# Fitting a minibinder to Migration and invasion enhancer 1

Migration and invasion enhancer 1 poses a problem of mixed chemistry. The site considered here consists largely of loops, with prolines, cysteines and a greasy C-terminal tail alongside charged side chains. A binder has to cover nonpolar surface while paying for any water it strips from polar groups.

Target sequence: MSGEPGPTSEAPPPGEIEPGSGVRIVVEYCEPCGFEATYLELASAVKEQYPGIEIESRLGGTGAFEIEINGQLVFSKLENGGFPYEKDLIEAIRRASNGEPLEKITNSRPPCVIL

Starting minibinder, 94 residues: SAELARRIARKTRDILRELREAVREGASVEELRMLISMLIMNIADLIRLGRKREARRYFDELKSIVRDVKDEKLRRKAEAFLSKWERAFLGPSN

Here is the predicted structure of the unmutated complex.
């Protein structure tokens, strides 16, 4: 189940910065490896928390599942041995939108079944 | 890094052994699907780390084990997936 649902800052006042503004996420993943479902689930959770956020996918190399925020690598499946938790990516986005330093996500969850 | 590749190779061999045992013992379809998925992910990482010959050996072993999966639906699905995957990343079997 996705994070806490509910209308939050969906229509911010004029002159106020939207949550997630100035944040761009790119997920590079190995599409033939069966990682599309994992990407879509992650992207859905992010968009639920940050409506209108810029998140996109890009074809990645063999076995890849890599996440960049504003061009900075914050998660690598190769390095962590698994997939990112949605909550950790959502927190990384919060930090980026507030101008806080980005730190690498080091927690990982087991792979989803790809068959 | 070479150390990372060695760790992944060791894990891959452990999972191959685990899958062989699971198939022999009639493990659930869910357990088999998970083990096969883990193997594909690790083999892909080995290719990415430049260990393609080793990855080919593990992949061929995986194909052999999958032929012995008793559940027909899982076996056919896994064989089809492995065939497409092989063409994308390894080329024809020798």
């Amino acid at each position: 189940m996705s994070g806490e649902p509910g209308p939050t800052s969906e229509a911010p006042p004029p002159g106020e910065i939207e949550p997630g503004s100035g944040v761009r996420i790119v997920v590079e993943y190995c599409e033939p490896c069966g990682f599309e479902a994992t990407y879509l689930e992650l992207a859905s959770a992010v968009k639920e928390q940050y409506p209108g956020i810029e998140i996109e996918s890009r074809l990645g190399g063999t076995g890849a599942f890599e996440i960049e925020i504003n061009g900075q690598l914050v998660f690598s499946k190769l390095e962590n041995g698994g997939f990112p938790y949605e909550k950790d990516l959502i927190e990384a986005i919060r930090r980026a939108s507030n101008g806080e330093p980005l730190e690498k996500i080091t927690n990982s969850r087991p792979p989803c079944v790809i068959l | 890094s070479a150390e990372l590749a060695r760790r992944i190779a060791r894990k891959t061999r452990d999972i191959l052994r685990e899958l062989r045992e699971a198939v022999r013992e009639g493990a659930s379809v869910e357990e088999l699907r998970m083990l096969i998925s883990m193997l594909i992910m690790n083999i892909a990482d080995l290719i990415r780390l430049g260990r393609k010959r080793e990855a080919r050996r593990y992949f061929d072993e995986l194909k052999s084990i999958v032929r012995d999966v008793k559940d027909e639906k899982l076996r056919r699905k896994a064989e089809a997936f492995l065939s497409k995957w092989e063409r994308a990343f390894l080329g024809p079997s020798n």

Every structure and binding outcome described here is a computational prediction, not a measurement.

The starting binder meets the target mainly through helices 2 and 4. Each mutant is made from the best design so far, the incumbent, and its swaps are carried forward only if it ranks higher. Swapped positions always belong to the binder.

## D to W at position 45

If this swap is introduced, binding is predicted to weaken sharply. Binder D45 forms a salt bridge with target K77 and rests against target L78, whereas the mutant has no reliable docked position. Tryptophan removes the charge and adds bulk, and either could be responsible.

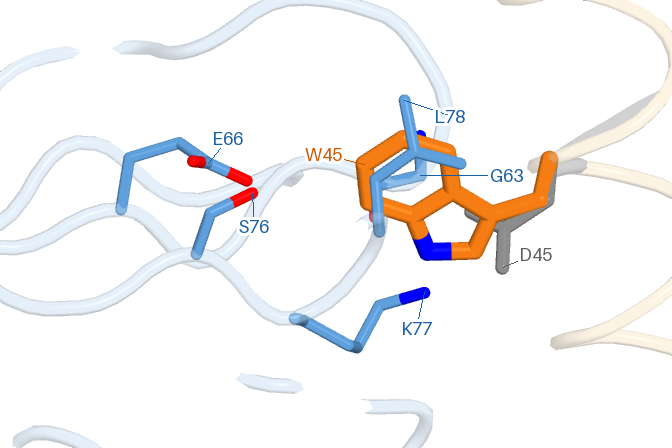
D to W at position 45, overlaid on the incumbent's pose, with the old side chain gray, the new one orange, and target residues including K77 and L78 blue. Dashes in these pictures mark polar contacts in a single prediction; a bond that most other predictions lack is treated as absent in the text.

## M to Q at position 38, R to A at position 51

With the incumbent as the baseline, this pair leaves predicted affinity about level and is not kept. Binder Q38 touches target P111 as methionine does, plausibly because their lengths are similar. Position 51, in a loop, makes no consistent target contact with either side chain.

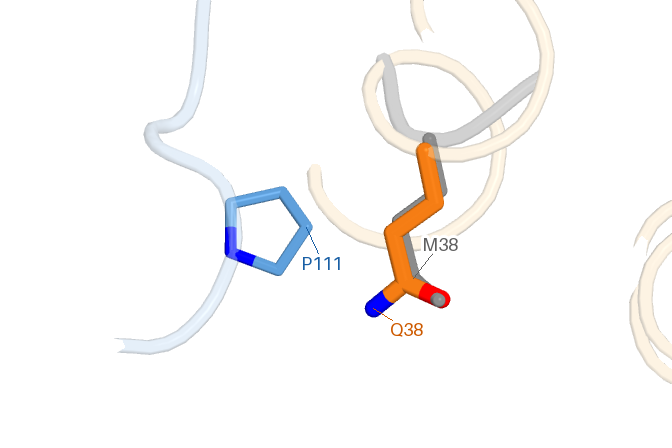
M to Q at position 38, beside target P111.

## D to I at position 45

For this mutant, we'd expect binding to be far weaker than the incumbent's. No convincing complex emerges. Isoleucine is smaller than tryptophan but equally unable to pair with target K77, which points to the lost carboxylate as the shared problem.

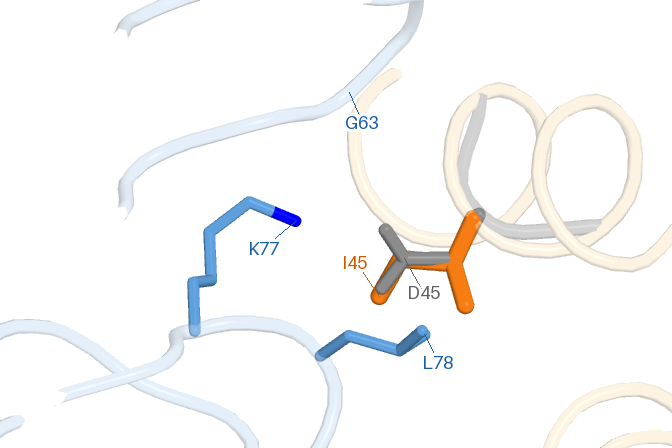
D to I at position 45, overlaid on the incumbent's pose near target K77 and L78.

## M to L at position 34, M to W at position 41, D to E at position 45

Predicted affinity following these swaps decreases steeply. In the incumbent, M34 touches target V113, and M41 nestles among target F35, K77, F83 and P111. The mutant cannot be placed reliably. Tryptophan may overfill that space, or the longer glutamate may misplace its charge, but the effects cannot be separated.

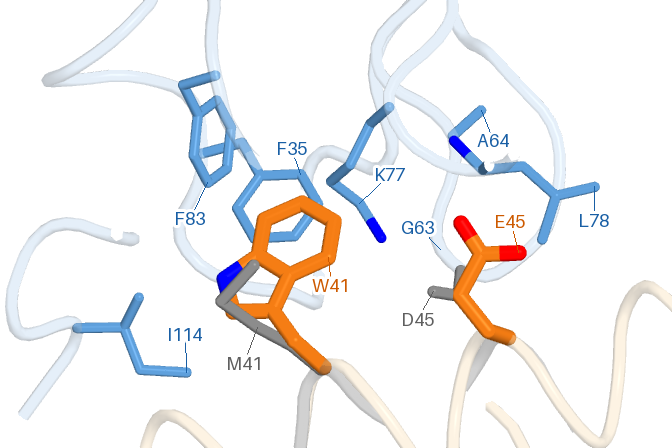
M to W at position 41 and D to E at position 45, overlaid on the incumbent's pose near target F35, K77, L78 and F83.

## F to L at position 81

This swap improves predicted affinity, and the mutant becomes the incumbent. Binder F81 lies against target I114 and L115, while leucine meets target G34 and L115. Elsewhere, binder K84 gains a salt bridge with target E31, although contacts with target V113 and a hydrogen bond to target I114 disappear. The smaller hydrophobe may let helix 4 settle differently.

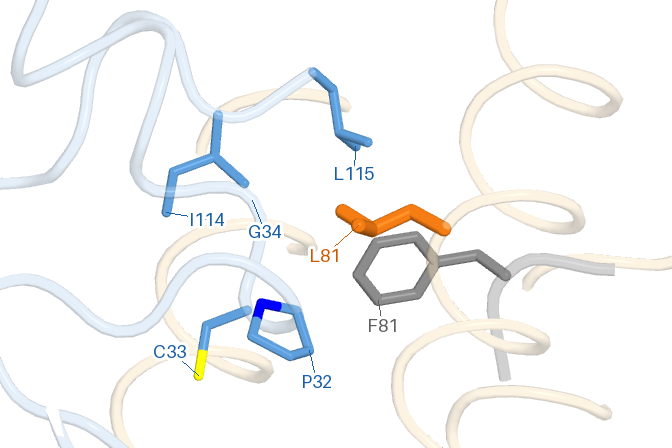
F to L at position 81, with target G34, I114 and L115.

## M to V at position 38, L to T at position 81

If these swaps are made, binding is expected to weaken greatly. The incumbent's M38 covers target P111 and its L81 reaches target G34 and L115, but the mutant's placement is uncertain. Both replacements are shorter and beta-branched, so lost reach or less stable helices could contribute.

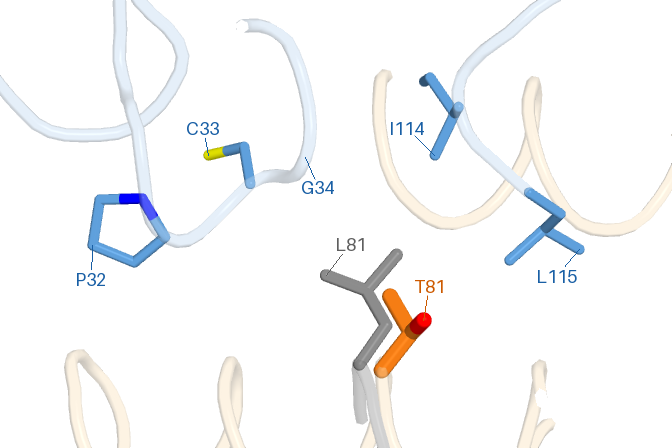
L to T at position 81, with target G34 and L115.

## S to W at position 37, R to N at position 48

Relative to the incumbent, this pair lowers predicted affinity severely. Binder S37 fits against target P111 and I114, and binder R48 pairs with target E66. No dependable arrangement is found for the mutant. Tryptophan may crowd the serine's space, while asparagine lacks arginine's reach and charge.

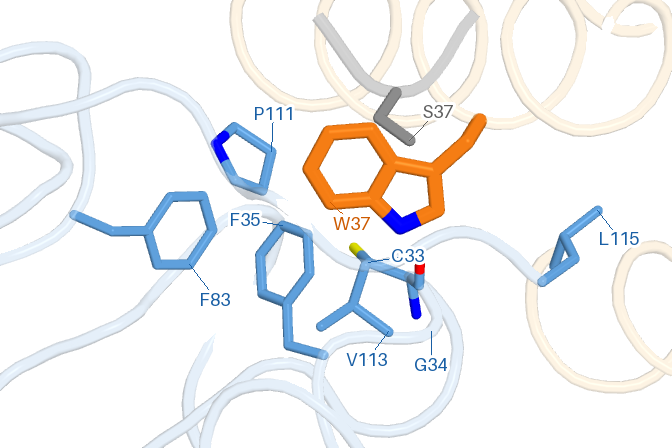
S to W at position 37, with target F35, F83 and P111.

## R to K at position 33, I to K at position 47, L to D at position 49

For this mutant, we'd expect much weaker binding. Binder R33 hydrogen-bonds to the backbone of target L115, while binder I47 and L49 cover target T62 and L78, respectively. The mutant has no trustworthy bound model. Placing charges at nonpolar contacts is a plausible cause, though no swap is isolated.

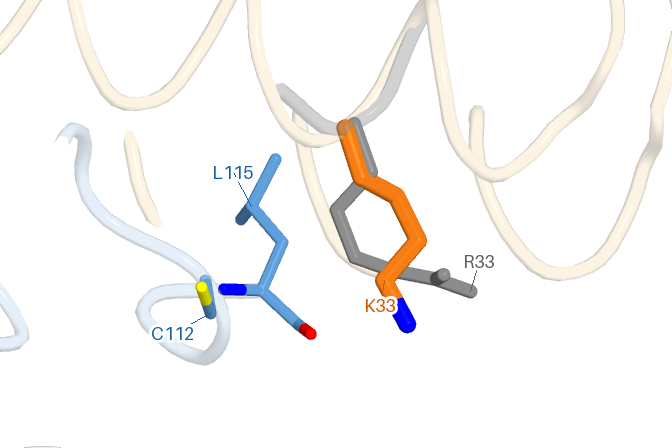
R to K at position 33, overlaid on the incumbent's pose near target C112 and L115.

## A to G at position 27, M to N at position 34, W to F at position 85

Predicted affinity increases greatly, and all three swaps enter the incumbent. Loop position 27 has no regular target contact before or after. Binder N34 gives up methionine's contact with target P110, and binder F85 touches target C33 as tryptophan does. These contacts do not explain the gain.

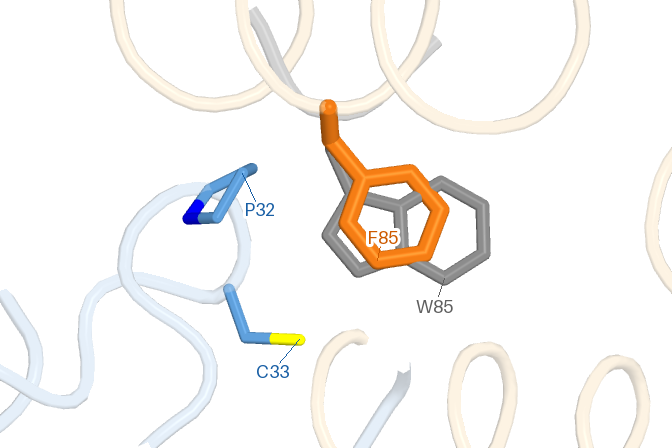
W to F at position 85, with target P32 and C33.

## N to M at position 34, M to A at position 41

This pair improves modelled affinity and is carried forward. Position 34 makes no lasting contact in either form. Binder M41 leans on target K77 and P111, whereas alanine meets target F35. A small side chain may let helix 2 sit more snugly, although the restored methionine could also contribute.

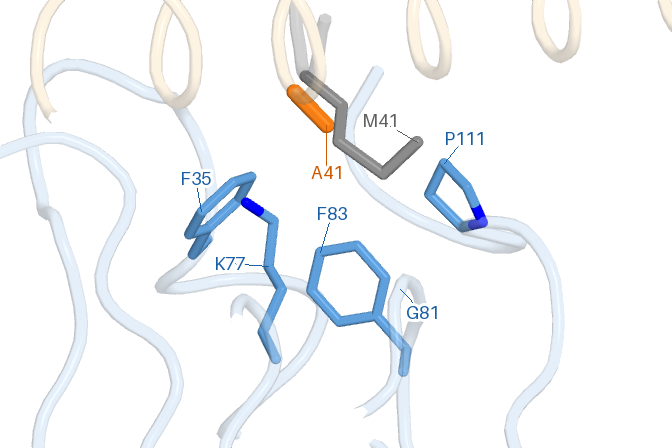
M to A at position 41, with target F35, K77 and P111.

## M to E at position 38, A to D at position 41

If these acids are introduced, binding is predicted to weaken. Binder D41 trades contact with target F35 for a salt bridge with target K77, but binder E38 only grazes target P111, and binder L4 and D45 slip off target L78. The new ion pair may not repay the cost of dehydrating carboxylates beside nonpolar surface.

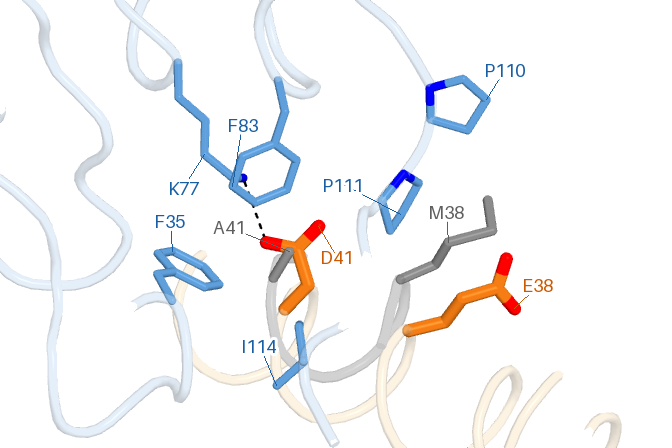
M to E at position 38 and A to D at position 41, with target F35, K77 and P111.

## L to F at position 4, I to V at position 40, A to L at position 41

Against the incumbent, these swaps lower predicted affinity. Binder L41 reaches target F83 and P111 as well as F35, but binder S37 and M38 lose target P111. Position 4 releases target L78, and position 40 shifts from target C33 to I114. Leucine may displace its neighbours, though it cannot be blamed alone.

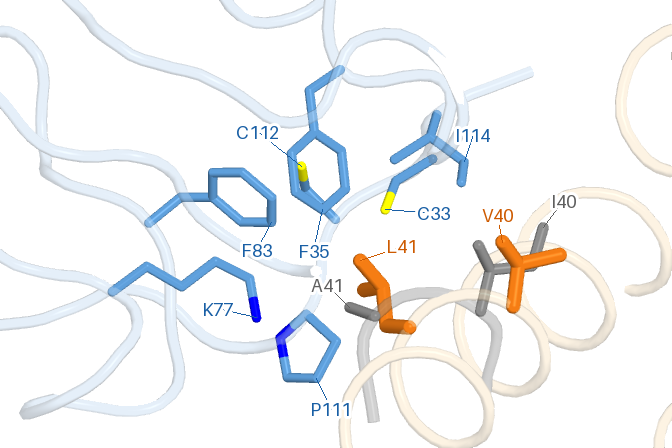
A to L at position 41 and I to V at position 40, with target F35, F83, P111 and I114.

## I to T at position 40, I to V at position 47, F to S at position 89

Here we'd expect binding far weaker than the incumbent's. Binder F89 spans target C30, P32 and T62, while serine keeps only T62, adding a hydrogen bond to it. Binder T40 scarcely reaches target C33, and binder V47 retains target T62. Reduced nonpolar coverage is the likely cost.

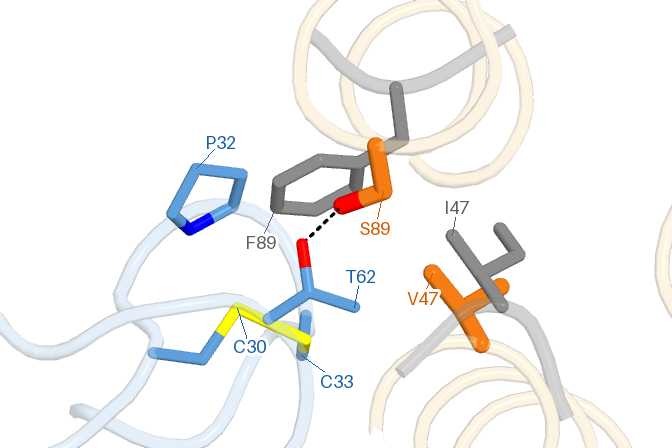
F to S at position 89 and I to V at position 47, with target C30, P32 and T62.

## L to E at position 4, L to F at position 81, F to H at position 89

Computed affinity decreases sharply with this combination. The incumbent's L4 touches target L78, its L81 target C33, G34 and L115, and its F89 the patch around target P32. The mutant docks uncertainly. Added polarity at positions 4 and 89 may compound the return of the less favored F81.

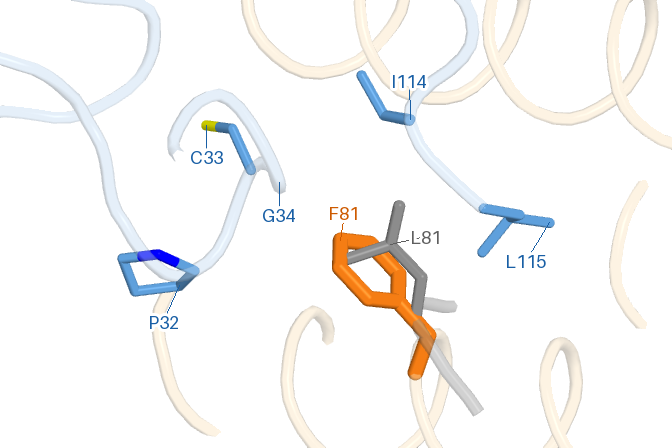
L to F at position 81, with target C33, G34 and L115.

## A to Y at position 78

This swap weakens predicted affinity. Alanine just brushes target L115, and tyrosine finds no stable contact. Binder R33 loses its hydrogen bond to the tail, while binder I36 and S37 lose target L115 and I114, respectively. The ring appears to disturb how the tail lies.

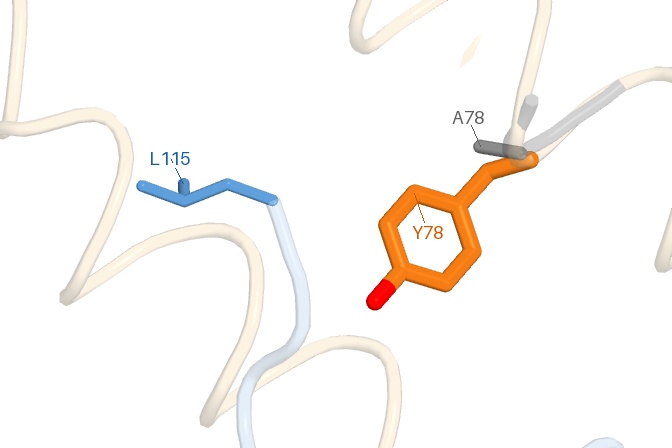
A to Y at position 78, with target L115.

## K to W at position 84

If tryptophan is introduced here, binding is predicted to weaken greatly. Binder K84 forms a salt bridge with target E31 and lies against target P32. Tryptophan touches both but carries no charge, suggesting that contact alone cannot replace the ion pair. Binder L4 and D45 also lose target L78.

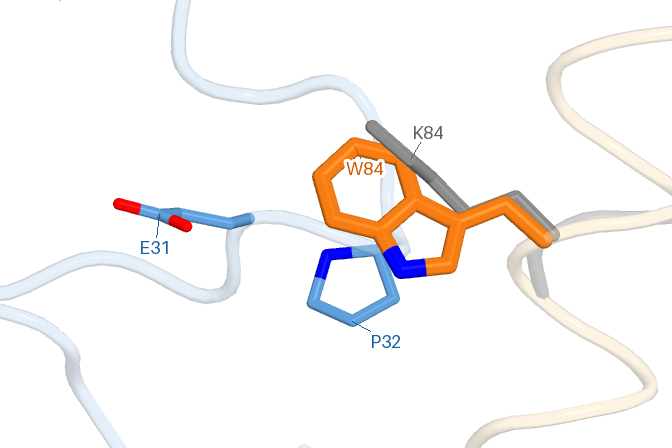
K to W at position 84, with target E31 and P32.

## R to D at position 33

With the incumbent as the baseline, this charge reversal raises predicted affinity, and it is kept. Arginine engages only target L115. Aspartate hydrogen-bonds to the backbone of target V113, I114 and L115 and sits against target C112 and I114. Its carboxylate probably gathers the tail's backbone NH groups, apparently outweighing the loss of binder R48's salt bridge with target E66.

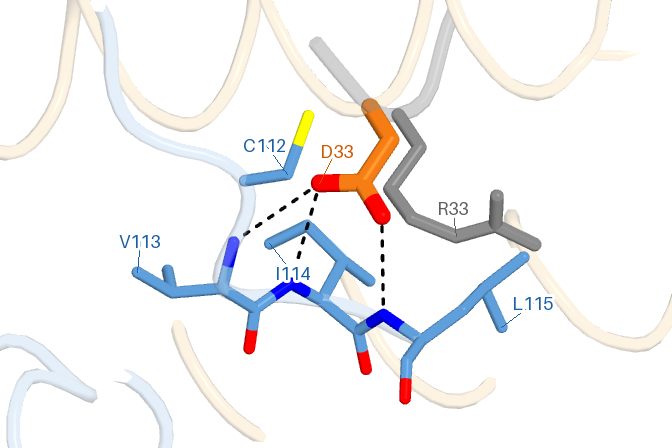
R to D at position 33, with target C112, V113, I114 and L115.

## L to F at position 74

For this mutant, we'd expect binding on par with the incumbent's, so leucine stays. Both side chains contact target I114 and L115. Target L115 exchanges binder K73 and K77 for binder V29, E30 and D33, with no evident net benefit.

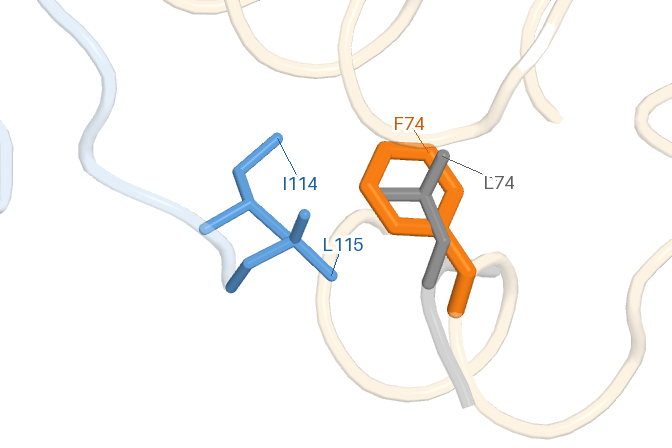
L to F at position 74, with target I114 and L115.

## K to Y at position 84

Predicted affinity following this swap decreases steeply. Tyrosine touches target E31 and P32, but a hydrogen bond replaces the salt bridge to E31. Binder D33 also loses its hydrogen bond to target V113. As with tryptophan, the missing positive charge is a likely cause.

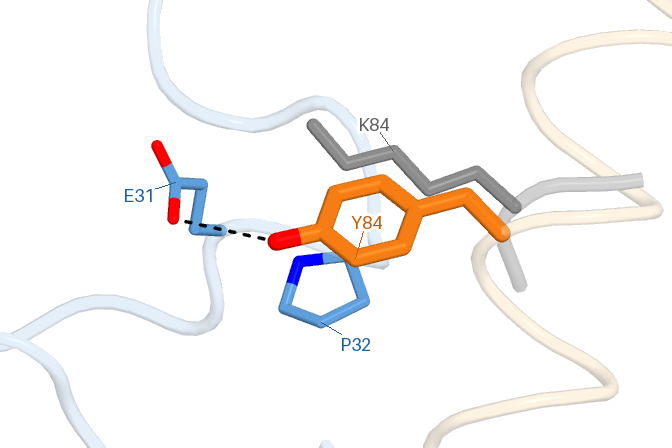
K to Y at position 84, with target E31 and P32.

## What the target wants from a binder

The best design overall is the mutant made by R to D at position 33, and it is predicted to bind far more strongly than the start. It carries G27, D33, A41, L81 and F85, with position 34 back at methionine.

Final sequence: SAELARRIARKTRDILRELREAVREGGSVEELDMLISMLIANIADLIRLGRKREARRYFDELKSIVRDVKDEKLRRKAEALLSKFERAFLGPSN

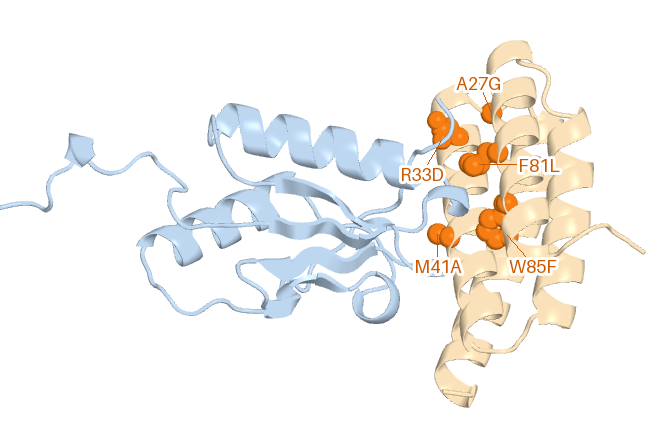
The final complex, with the target pale blue, the binder pale orange, and side chains that differ from the start as orange spheres.

The predictions favor well-placed polar anchors on the binder: D45 facing target K77, K84 facing target E31, and D33 along the backbone of the target's tail. Between them, they favor fitted hydrophobes, with leucine at position 81 against target C33 and G34. Combined swaps more tentatively support alanine at 41 against target F35, phenylalanines at 85 and 89 over the target's C30 to C33 stretch, isoleucine at 40, and leucines at 4 and 49 beside target L78.

Glutamine at 38 and phenylalanine at 74 appear tolerated. The predictions disfavor hydrophobic or aromatic replacements at 45 and 84 and a bulky ring at 78. Less certainly, they also disfavor large side chains at 37 and 41 and new charges on the nonpolar contacts.